Interviewer: Which surface does this nanobody cover on its target, the sulfur carrier protein ThiS from Succinimonas? Both chains are numbered sequentially, without an antibody scheme.

The target: MKIQLNGKSVETGAGTLKALLETLPDLPEHYAVALNDEIIPKERLNAAELHEGDAVEVFSFMAGGAF

The starting binder: QVQLQESGGGLVQAGGSLRLSCAASGNDLSKNPMGWYRQAPGKEREFVASIFSSGLKFYADSVKGRFTISRDNAKNTVYLQMNSLKPEDTAVYYCAVLTYSGSGYVLEPAYWGQGTQVTVSS

A model of the two together, with the target as the first chain:
Amino acid sequence: MKIQLNGKSVETGAGTLKALLETLPDLPEHYAVALNDEIIPKERLNAAELHEGDAVEVFSFMAGGAF
Amino acid sequence: QVQLQESGGGLVQAGGSLRLSCAASGNDLSKNPMGWYRQAPGKEREFVASIFSSGLKFYADSVKGRFTISRDNAKNTVYLQMNSLKPEDTAVYYCAVLTYSGSGYVLEPAYWGQGTQVTVSS
Repeated sequence: MKIQLNGKSVETGAGTLKALLETLPDLPEHYAVALNDEIIPKERLNAAELHEGDAVEVFSFMAGGAF
Repeated sequence: QVQLQESGGGLVQAGGSLRLSCAASGNDLSKNPMGWYRQAPGKEREFVASIFSSGLKFYADSVKGRFTISRDNAKNTVYLQMNSLKPEDTAVYYCAVLTYSGSGYVLEPAYWGQGTQVTVSS
């Protein structure tokens, strides 16, 4: 299926946010995940289903200084 | 070559409201995450709010429920509606273009505006 990940179109076979995140290299230790404008807490990632055209944002803010 | 210009700051009494604008020129920024930051005297610049290309909005806990970020892509402009203002909100407010760097998941400011002063009197 095709989804938007951080504003880019990607093809994935993952059925849930948890499955998608497990395919991503180099995730920072602390990050937030949103599905279709809703922040999804870590404990609900396995239950959050993905569908064609979903928008996923995976992000962390830079620690310290320039913030 | 992106240029950001904040406006809408000023002096307001506690409990009041202000609306900040951030007009961008040079590039179409509809696909970039955008953010608002603030810096109080003697403190580090801190995150306030962000709006993502998807429409997701994310807020610092200190402003959640009082501030609203929005975007008008036709005008290449980002707004910050500030309600129920407190003296602690007194700061220079900066607009920023955000980019993902490093592993592709860490958001950081790439371009800054010049800032607009917000002063909240008791």

Designer: It covers a sheet face bearing the target's Glu57 and Phe59, and adjoining loop residues such as Phe61. The binder's CDR2 lies across that face, while CDR3 forms backbone hydrogen bonds with target Ser60 and Met62 and reaches the loop from Leu24 to Pro28. All structures and outcomes here are computed, and none is confirmed by experiment.

Interviewer: The first step puts threonine in place of Ser54 and tryptophan in place of Phe58 in CDR2, with isoleucine in place of Leu107 in CDR3. What happens?

Designer: The variant is a poorer predicted binder. The threonine gains a hydrogen bond to target Glu57, but the tryptophan loses contact with target Phe59, and the isoleucine loses the backbone bond to Met62. Those losses may outweigh the gain.

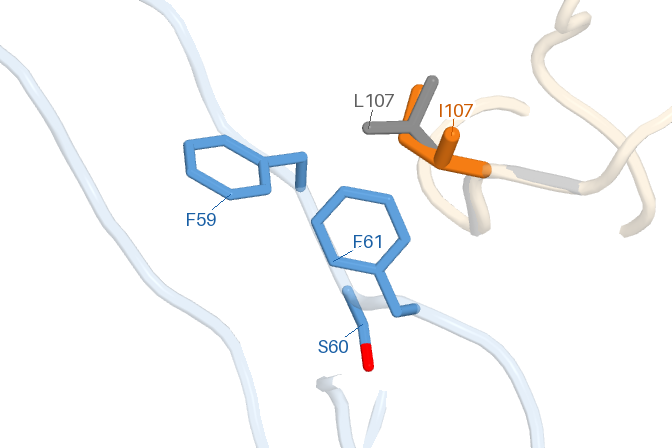
Isoleucine in place of Leu107 near target Phe59 to Phe61, with the old side chain gray, the new orange and the target blue. These views use one predicted model apiece and draw its polar contacts as dashes; the discussion ignores those that don't recur across predictions.

Interviewer: What about asparagine in place of Tyr100, alone in CDR3?

Designer: It is predicted to be highly damaging. The tyrosine rests against target Asn6 and Phe59 and hydrogen-bonds to Glu57. Asparagine is probably too short to do both jobs, though the variant has no reliable placement.

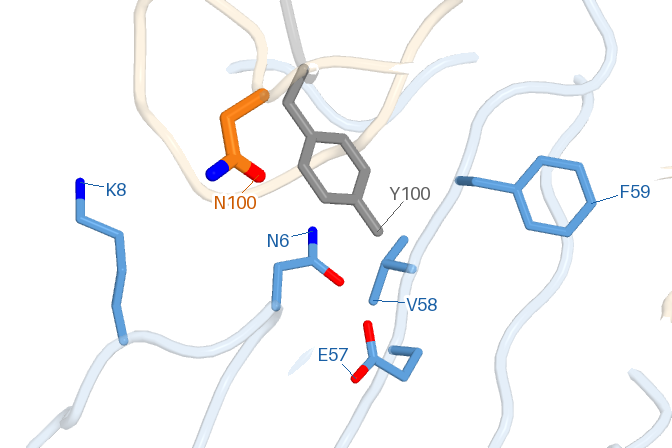
Asparagine in place of Tyr100, near target Asn6, Glu57 and Phe59.

Interviewer: And phenylalanine in place of Tyr105, also in CDR3?

Designer: That is predicted to be beneficial, and it becomes the working design, the base for further edits. The ring loses target Asp26 but keeps Leu24, Leu27, Pro28 and Val58, and the backbone bond to Ser60 remains. This largely nonpolar pocket seems to prefer a ring without a hydroxyl.

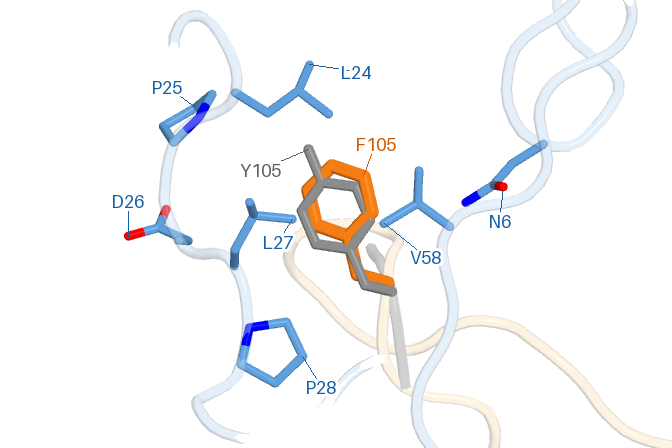
Phenylalanine in place of Tyr105, near target Leu24 to Pro28 and Val58.

Interviewer: Next are phenylalanine in place of Ser50 and leucine in place of Phe52 in CDR2, plus phenylalanine in place of Leu107.

Designer: Together they are predicted to destabilize the complex greatly, leaving no dependable binding geometry. Binder Ser50 and Leu107 both touch target Phe61, so two new rings might crowd it, while position 52 gives up the ring that meets target Glu57 and Phe59.

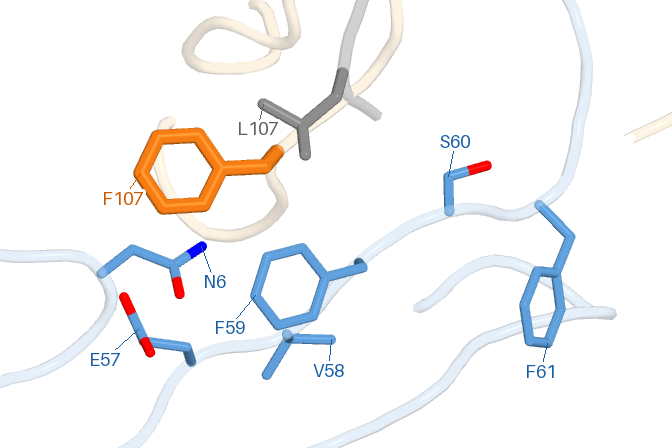
Phenylalanine in place of Leu107, near target Phe59 to Phe61.

Interviewer: How about tyrosine in place of Phe52, tyrosine in place of Phe105 and phenylalanine in place of Leu107?

Designer: This is expected to be a much weaker binder, with uncertain contacts. It undoes the favorable edit at 105 and enlarges two side chains that touch target Phe59, but their effects cannot be separated.

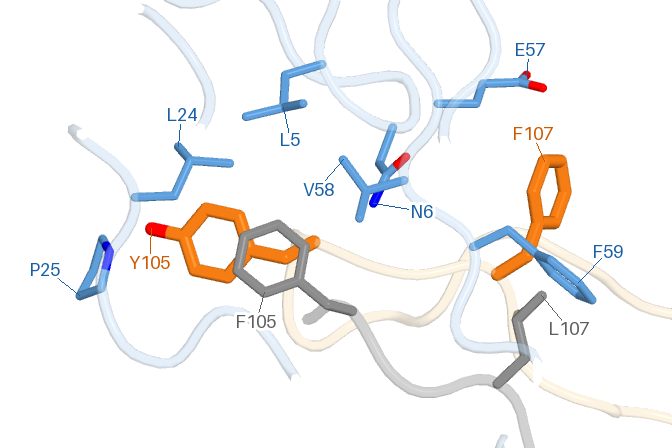
Tyrosine in place of Phe105 and phenylalanine in place of Leu107, near target Leu24, Val58 and Phe59.

Interviewer: What comes of methionine in place of Leu56 in CDR2, valine in place of Phe58 and isoleucine in place of Phe105?

Designer: They are predicted to be strongly deleterious, and the binder shifts. The methionine loses a backbone bond to target Asp37, and the valine keeps Phe59 but loses Ile39 and Phe61. The isoleucine leaves much of its pocket, its backbone bonding to target Asn6 instead of Ser60. Smaller branched side chains may fill the rings' spaces poorly.

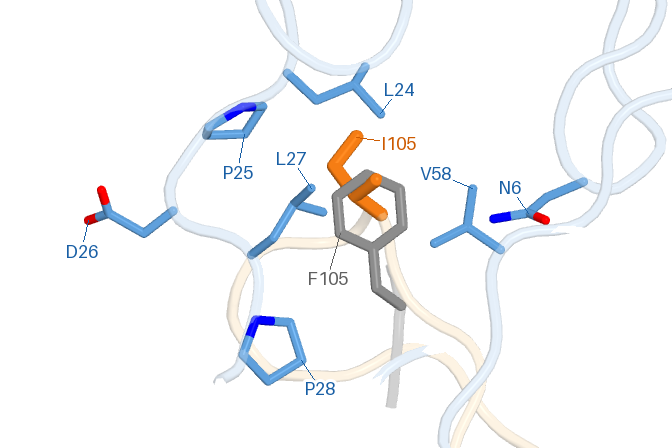
Isoleucine in place of Phe105, near target Asn6, Leu24 and Pro25.

Interviewer: And tyrosine in place of Ser54, by itself?

Designer: It gives a poorer predicted binder. Serine's hydrogen bond to target Asp37 becomes a simple contact, and binder Phe47, Phe52 and Leu56 lose touch with target Phe61, Glu57 and Ala34, respectively. The bulky ring may unsettle its neighbors.

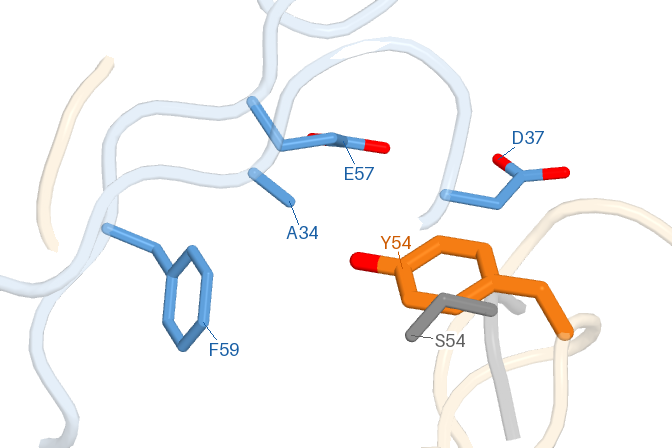
Tyrosine in place of Ser54, near target Asp37 and Glu57, with the old binder overlaid on the new pose.

Interviewer: Take phenylalanine in place of Leu29 in CDR1, tyrosine in place of Phe58, and serine in place of Gly102 in CDR3.

Designer: These are predicted to be advantageous, and all join the working design. The tyrosine keeps target Ile39, Phe59 and Phe61 and adds Ala32, although binder Ser103 loosens from target Asp26. The wider coverage may help. Positions 29 and 102 make no lasting target contact before or after, but could contribute indirectly.

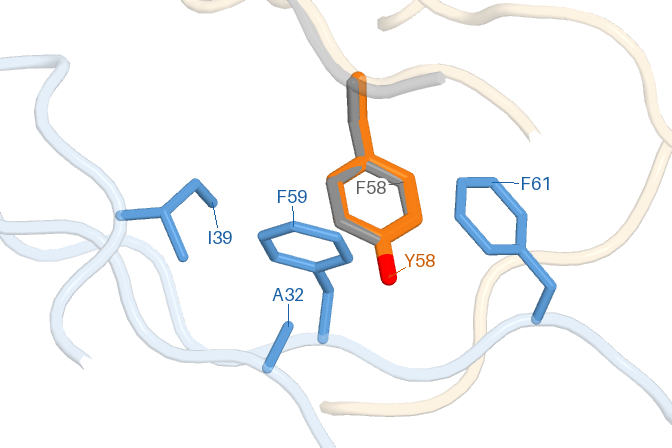
Tyrosine in place of Phe58, near target Ala32, Ile39, Phe59 and Phe61.

Interviewer: What of asparagine in place of Phe52, lysine in place of Ser54 and tryptophan in place of Tyr100?

Designer: The result is expected to be a far weaker binder. The asparagine hydrogen-bonds to target Glu57 but loses Phe59, and the lysine only grazes Asp37, serine's hydrogen-bond partner. The tryptophan still meets target Asn6 and Phe59, without tyrosine's bond to Glu57. Fresh contacts elsewhere with target Phe61 apparently cannot compensate.

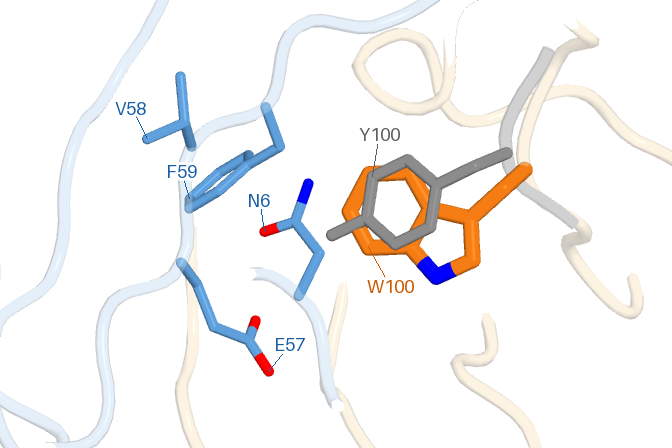
Tryptophan in place of Tyr100, near target Asn6, Glu57 and Phe59.

Interviewer: Then lysine in place of Phe52, glutamine in place of Phe105 and methionine in place of Pro109 in CDR3?

Designer: That set is predicted to be severely damaging, with no trustworthy arrangement. Polar side chains replace the rings against target Phe59 and the Leu24 pocket, probably sacrificing hydrophobic burial. The proline that touches target Phe67 also goes.

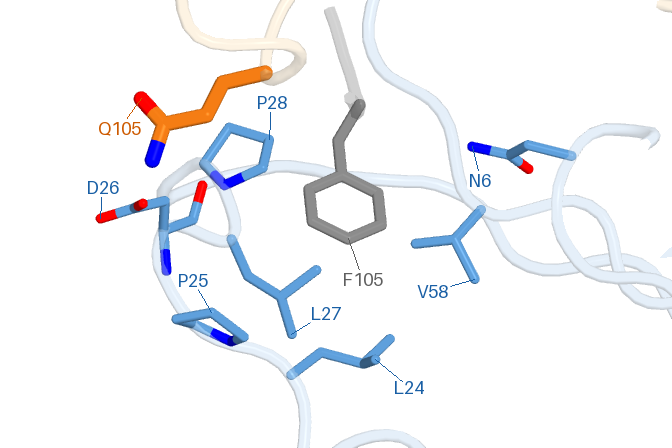
Glutamine in place of Phe105, overlaid on the earlier pose near target Leu24, Leu27 and Val58.

Interviewer: How do lysine in place of Ser50 and methionine in place of both Val106 and Leu107 fare?

Designer: They make a much poorer predicted binder, whose placement is unresolved. The lysine could bring a charge against target Phe61. Flexible methionines may also fit less snugly than valine against target Pro28 and Met62, or leucine against Phe59 and Phe61.

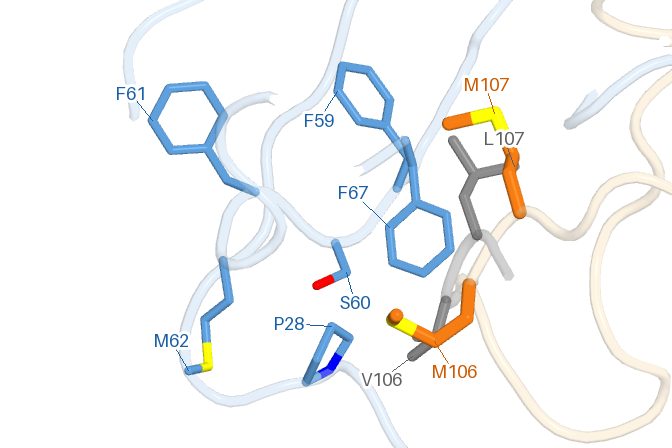
Methionine in place of both Val106 and Leu107, near target Pro28, Phe61 and Met62.

Interviewer: Suppose isoleucine goes in place of Leu56, aspartate in place of Tyr58 and histidine in place of Phe105.

Designer: This is predicted to destabilize the complex sharply. The new contacts are unclear, but all the original residues cover nonpolar surface, and aspartate would probably be costly to bury beside target Ile39, Phe59 and Phe61.

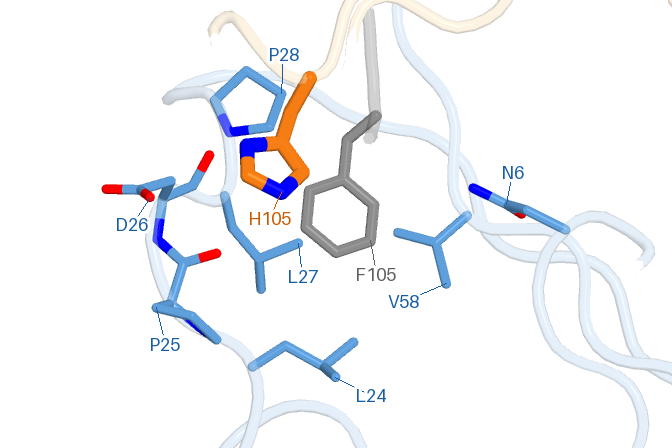
Histidine in place of Phe105, overlaid on the earlier pose near target Leu24, Leu27 and Pro28.

Interviewer: What about arginine in place of Lys31 in CDR1, with phenylalanine in place of Leu98 and glutamine in place of Ala110 in CDR3?

Designer: This step is predicted to stabilize the complex and becomes the working design. The new ring rests against target Phe61, which leucine only brushes. Binder Phe52 now reaches Phe61 too, Pro109 meets target Met62, and framework Tyr37 hydrogen-bonds to that methionine's backbone. Positions 31 and 110 still lack consistent target contact, so better filling around Phe61 is a plausible reason, though no edit is isolated.

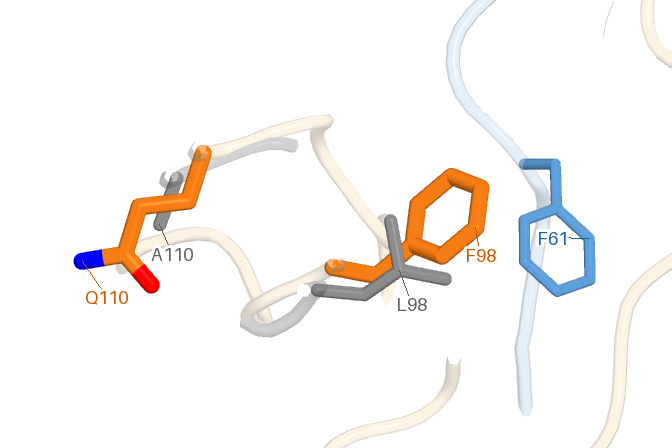
Phenylalanine in place of Leu98 and glutamine in place of Ala110, shown with target Phe61.

Interviewer: And tyrosine in place of Phe98, leucine in place of Phe105 and proline in place of Leu107?

Designer: They are predicted to be highly deleterious, and no reliable complex emerges. Proline lacks an amide hydrogen, so it could disrupt the backbone pairing of position 107 with target Ser60 and Met62. The other edits add a hydroxyl near target Phe61 and remove the ring from the Leu24 pocket.

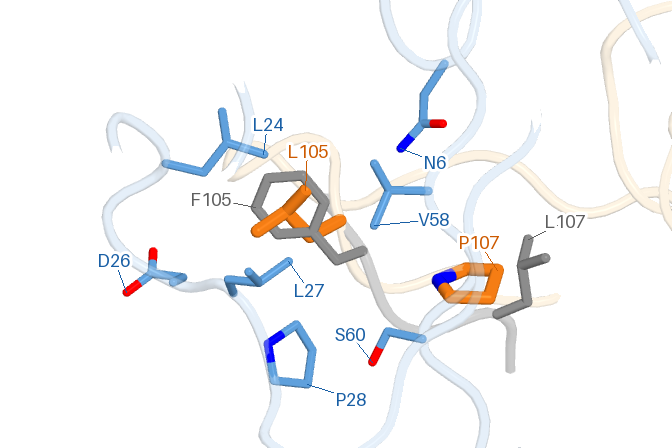
Leucine in place of Phe105 and proline in place of Leu107, near target Leu24, Val58 and Ser60.

Interviewer: Consider leucine in place of Tyr58, valine in place of Phe98 and arginine in place of Phe105.

Designer: A much weaker binder is expected. Its geometry is uncertain, but two rings bordering target Phe61 disappear, and arginine's charge seems ill suited to the pocket lined by target Leu24, Leu27 and Val58.

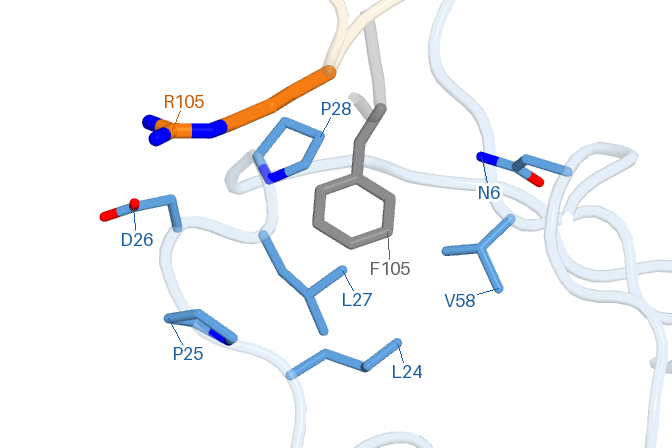
Arginine in place of Phe105, overlaid on the earlier pose near target Leu24, Leu27 and Val58.

Interviewer: Within CDR3, what about histidine in place of Tyr100, phenylalanine in place of Leu107 and aspartate in place of Glu108?

Designer: These are predicted to be very damaging, with no settled binding mode. Histidine may not reach target Glu57 as tyrosine does, phenylalanine may crowd Phe59 and Phe61, and aspartate shortens a side chain that touches target Met62.

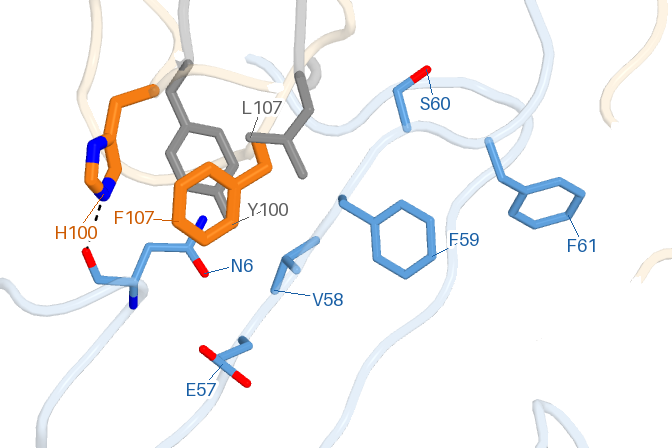
Phenylalanine in place of Leu107 and histidine in place of Tyr100, near target Glu57, Phe59 and Phe61.

Interviewer: Another step has alanine in place of Ser54, aspartate in place of Ser103 and glutamate in place of Leu107.

Designer: It is a far poorer predicted binder and cannot be placed with assurance. Alanine lacks the hydroxyl that bonds to target Asp37, aspartate might repel target Asp26, and glutamate would put a charge against Phe59 and Phe61.

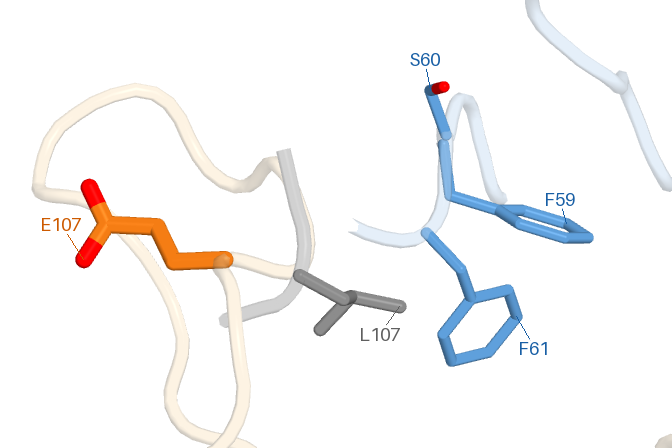
Glutamate in place of Leu107, overlaid on the earlier pose near target Phe59 to Phe61.

Interviewer: What follows from histidine in place of Ser54, isoleucine in place of Tyr58 and tryptophan in place of Val106?

Designer: They are predicted to destabilize the complex greatly, leaving its structure in doubt. Possible causes are losing serine's bond to target Asp37, covering less of the sheet, and forcing a large ring against target Pro28 and Met62.

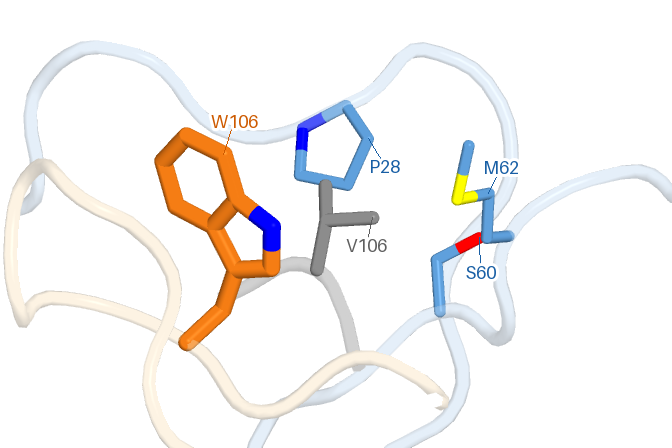
Tryptophan in place of Val106, overlaid on the earlier pose near target Pro28, Ser60 and Met62.

Interviewer: And glutamate in place of Ser54, histidine in place of Tyr58 and alanine in place of Val106?

Designer: The combination is predicted to be strongly deleterious, with no dependable contacts to read. Glutamate might repel target Asp37, while histidine and alanine offer less nonpolar surface to the target's Phe59 and Met62, respectively.

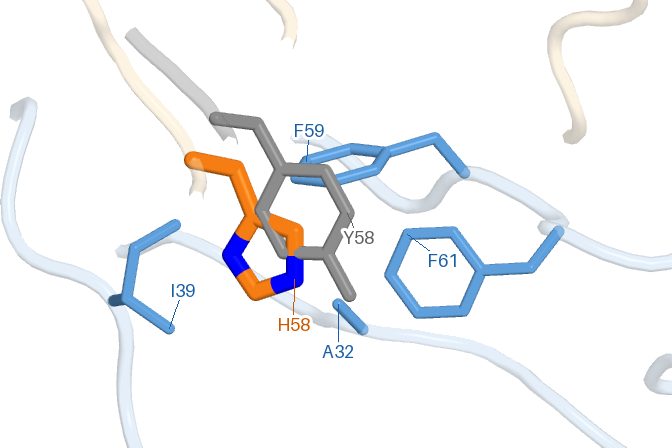
Histidine in place of Tyr58, near target Ala32, Ile39, Phe59 and Phe61.

Interviewer: Which design comes out best overall?

Designer: The working design, a far better predicted binder than the start. It carries phenylalanine in place of Leu29, Leu98 and Tyr105, arginine in place of Lys31, tyrosine in place of Phe58, serine in place of Gly102 and glutamine in place of Ala110.

Its sequence: QVQLQESGGGLVQAGGSLRLSCAASGNDFSRNPMGWYRQAPGKEREFVASIFSSGLKYYADSVKGRFTISRDNAKNTVYLQMNSLKPEDTAVYYCAVFTYSSSGFVLEPQYWGQGTQVTVSS

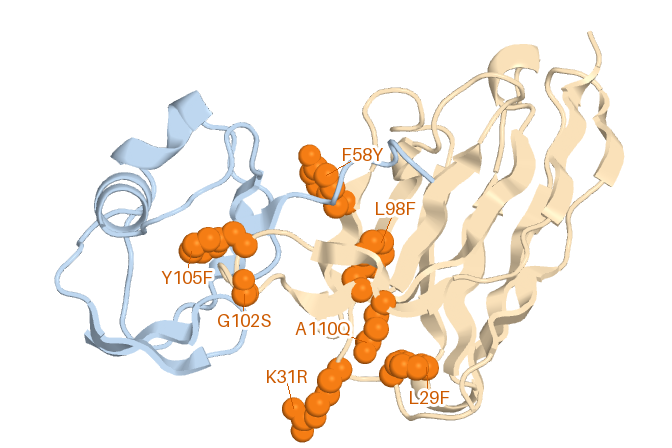
The whole final complex, with the target pale blue, the binder pale orange and side chains that differ from the start as orange spheres.

Interviewer: So what does this target want from a binder?

Designer: The predictions favor hydrophobic cover over target Phe59 and Phe61, here from rings at binder positions 52, 58 and 98 and leucine at 107. They favor phenylalanine at 105 in the Leu24 pocket, with the backbones of 105 and 107 paired to the target around Ser60. Tyrosine at 100 and a small serine at 54 supply hydrogen bonds to target Glu57 and Asp37.

Single edits support the choices at 54, 100 and 105, while the rest are inferred from combinations. With that caution, the predictions favor keeping charges off the nonpolar patches, avoiding extra bulk at 50, 54 and 107, and preserving both the aromatic rings and CDR3's backbone hydrogen bonds.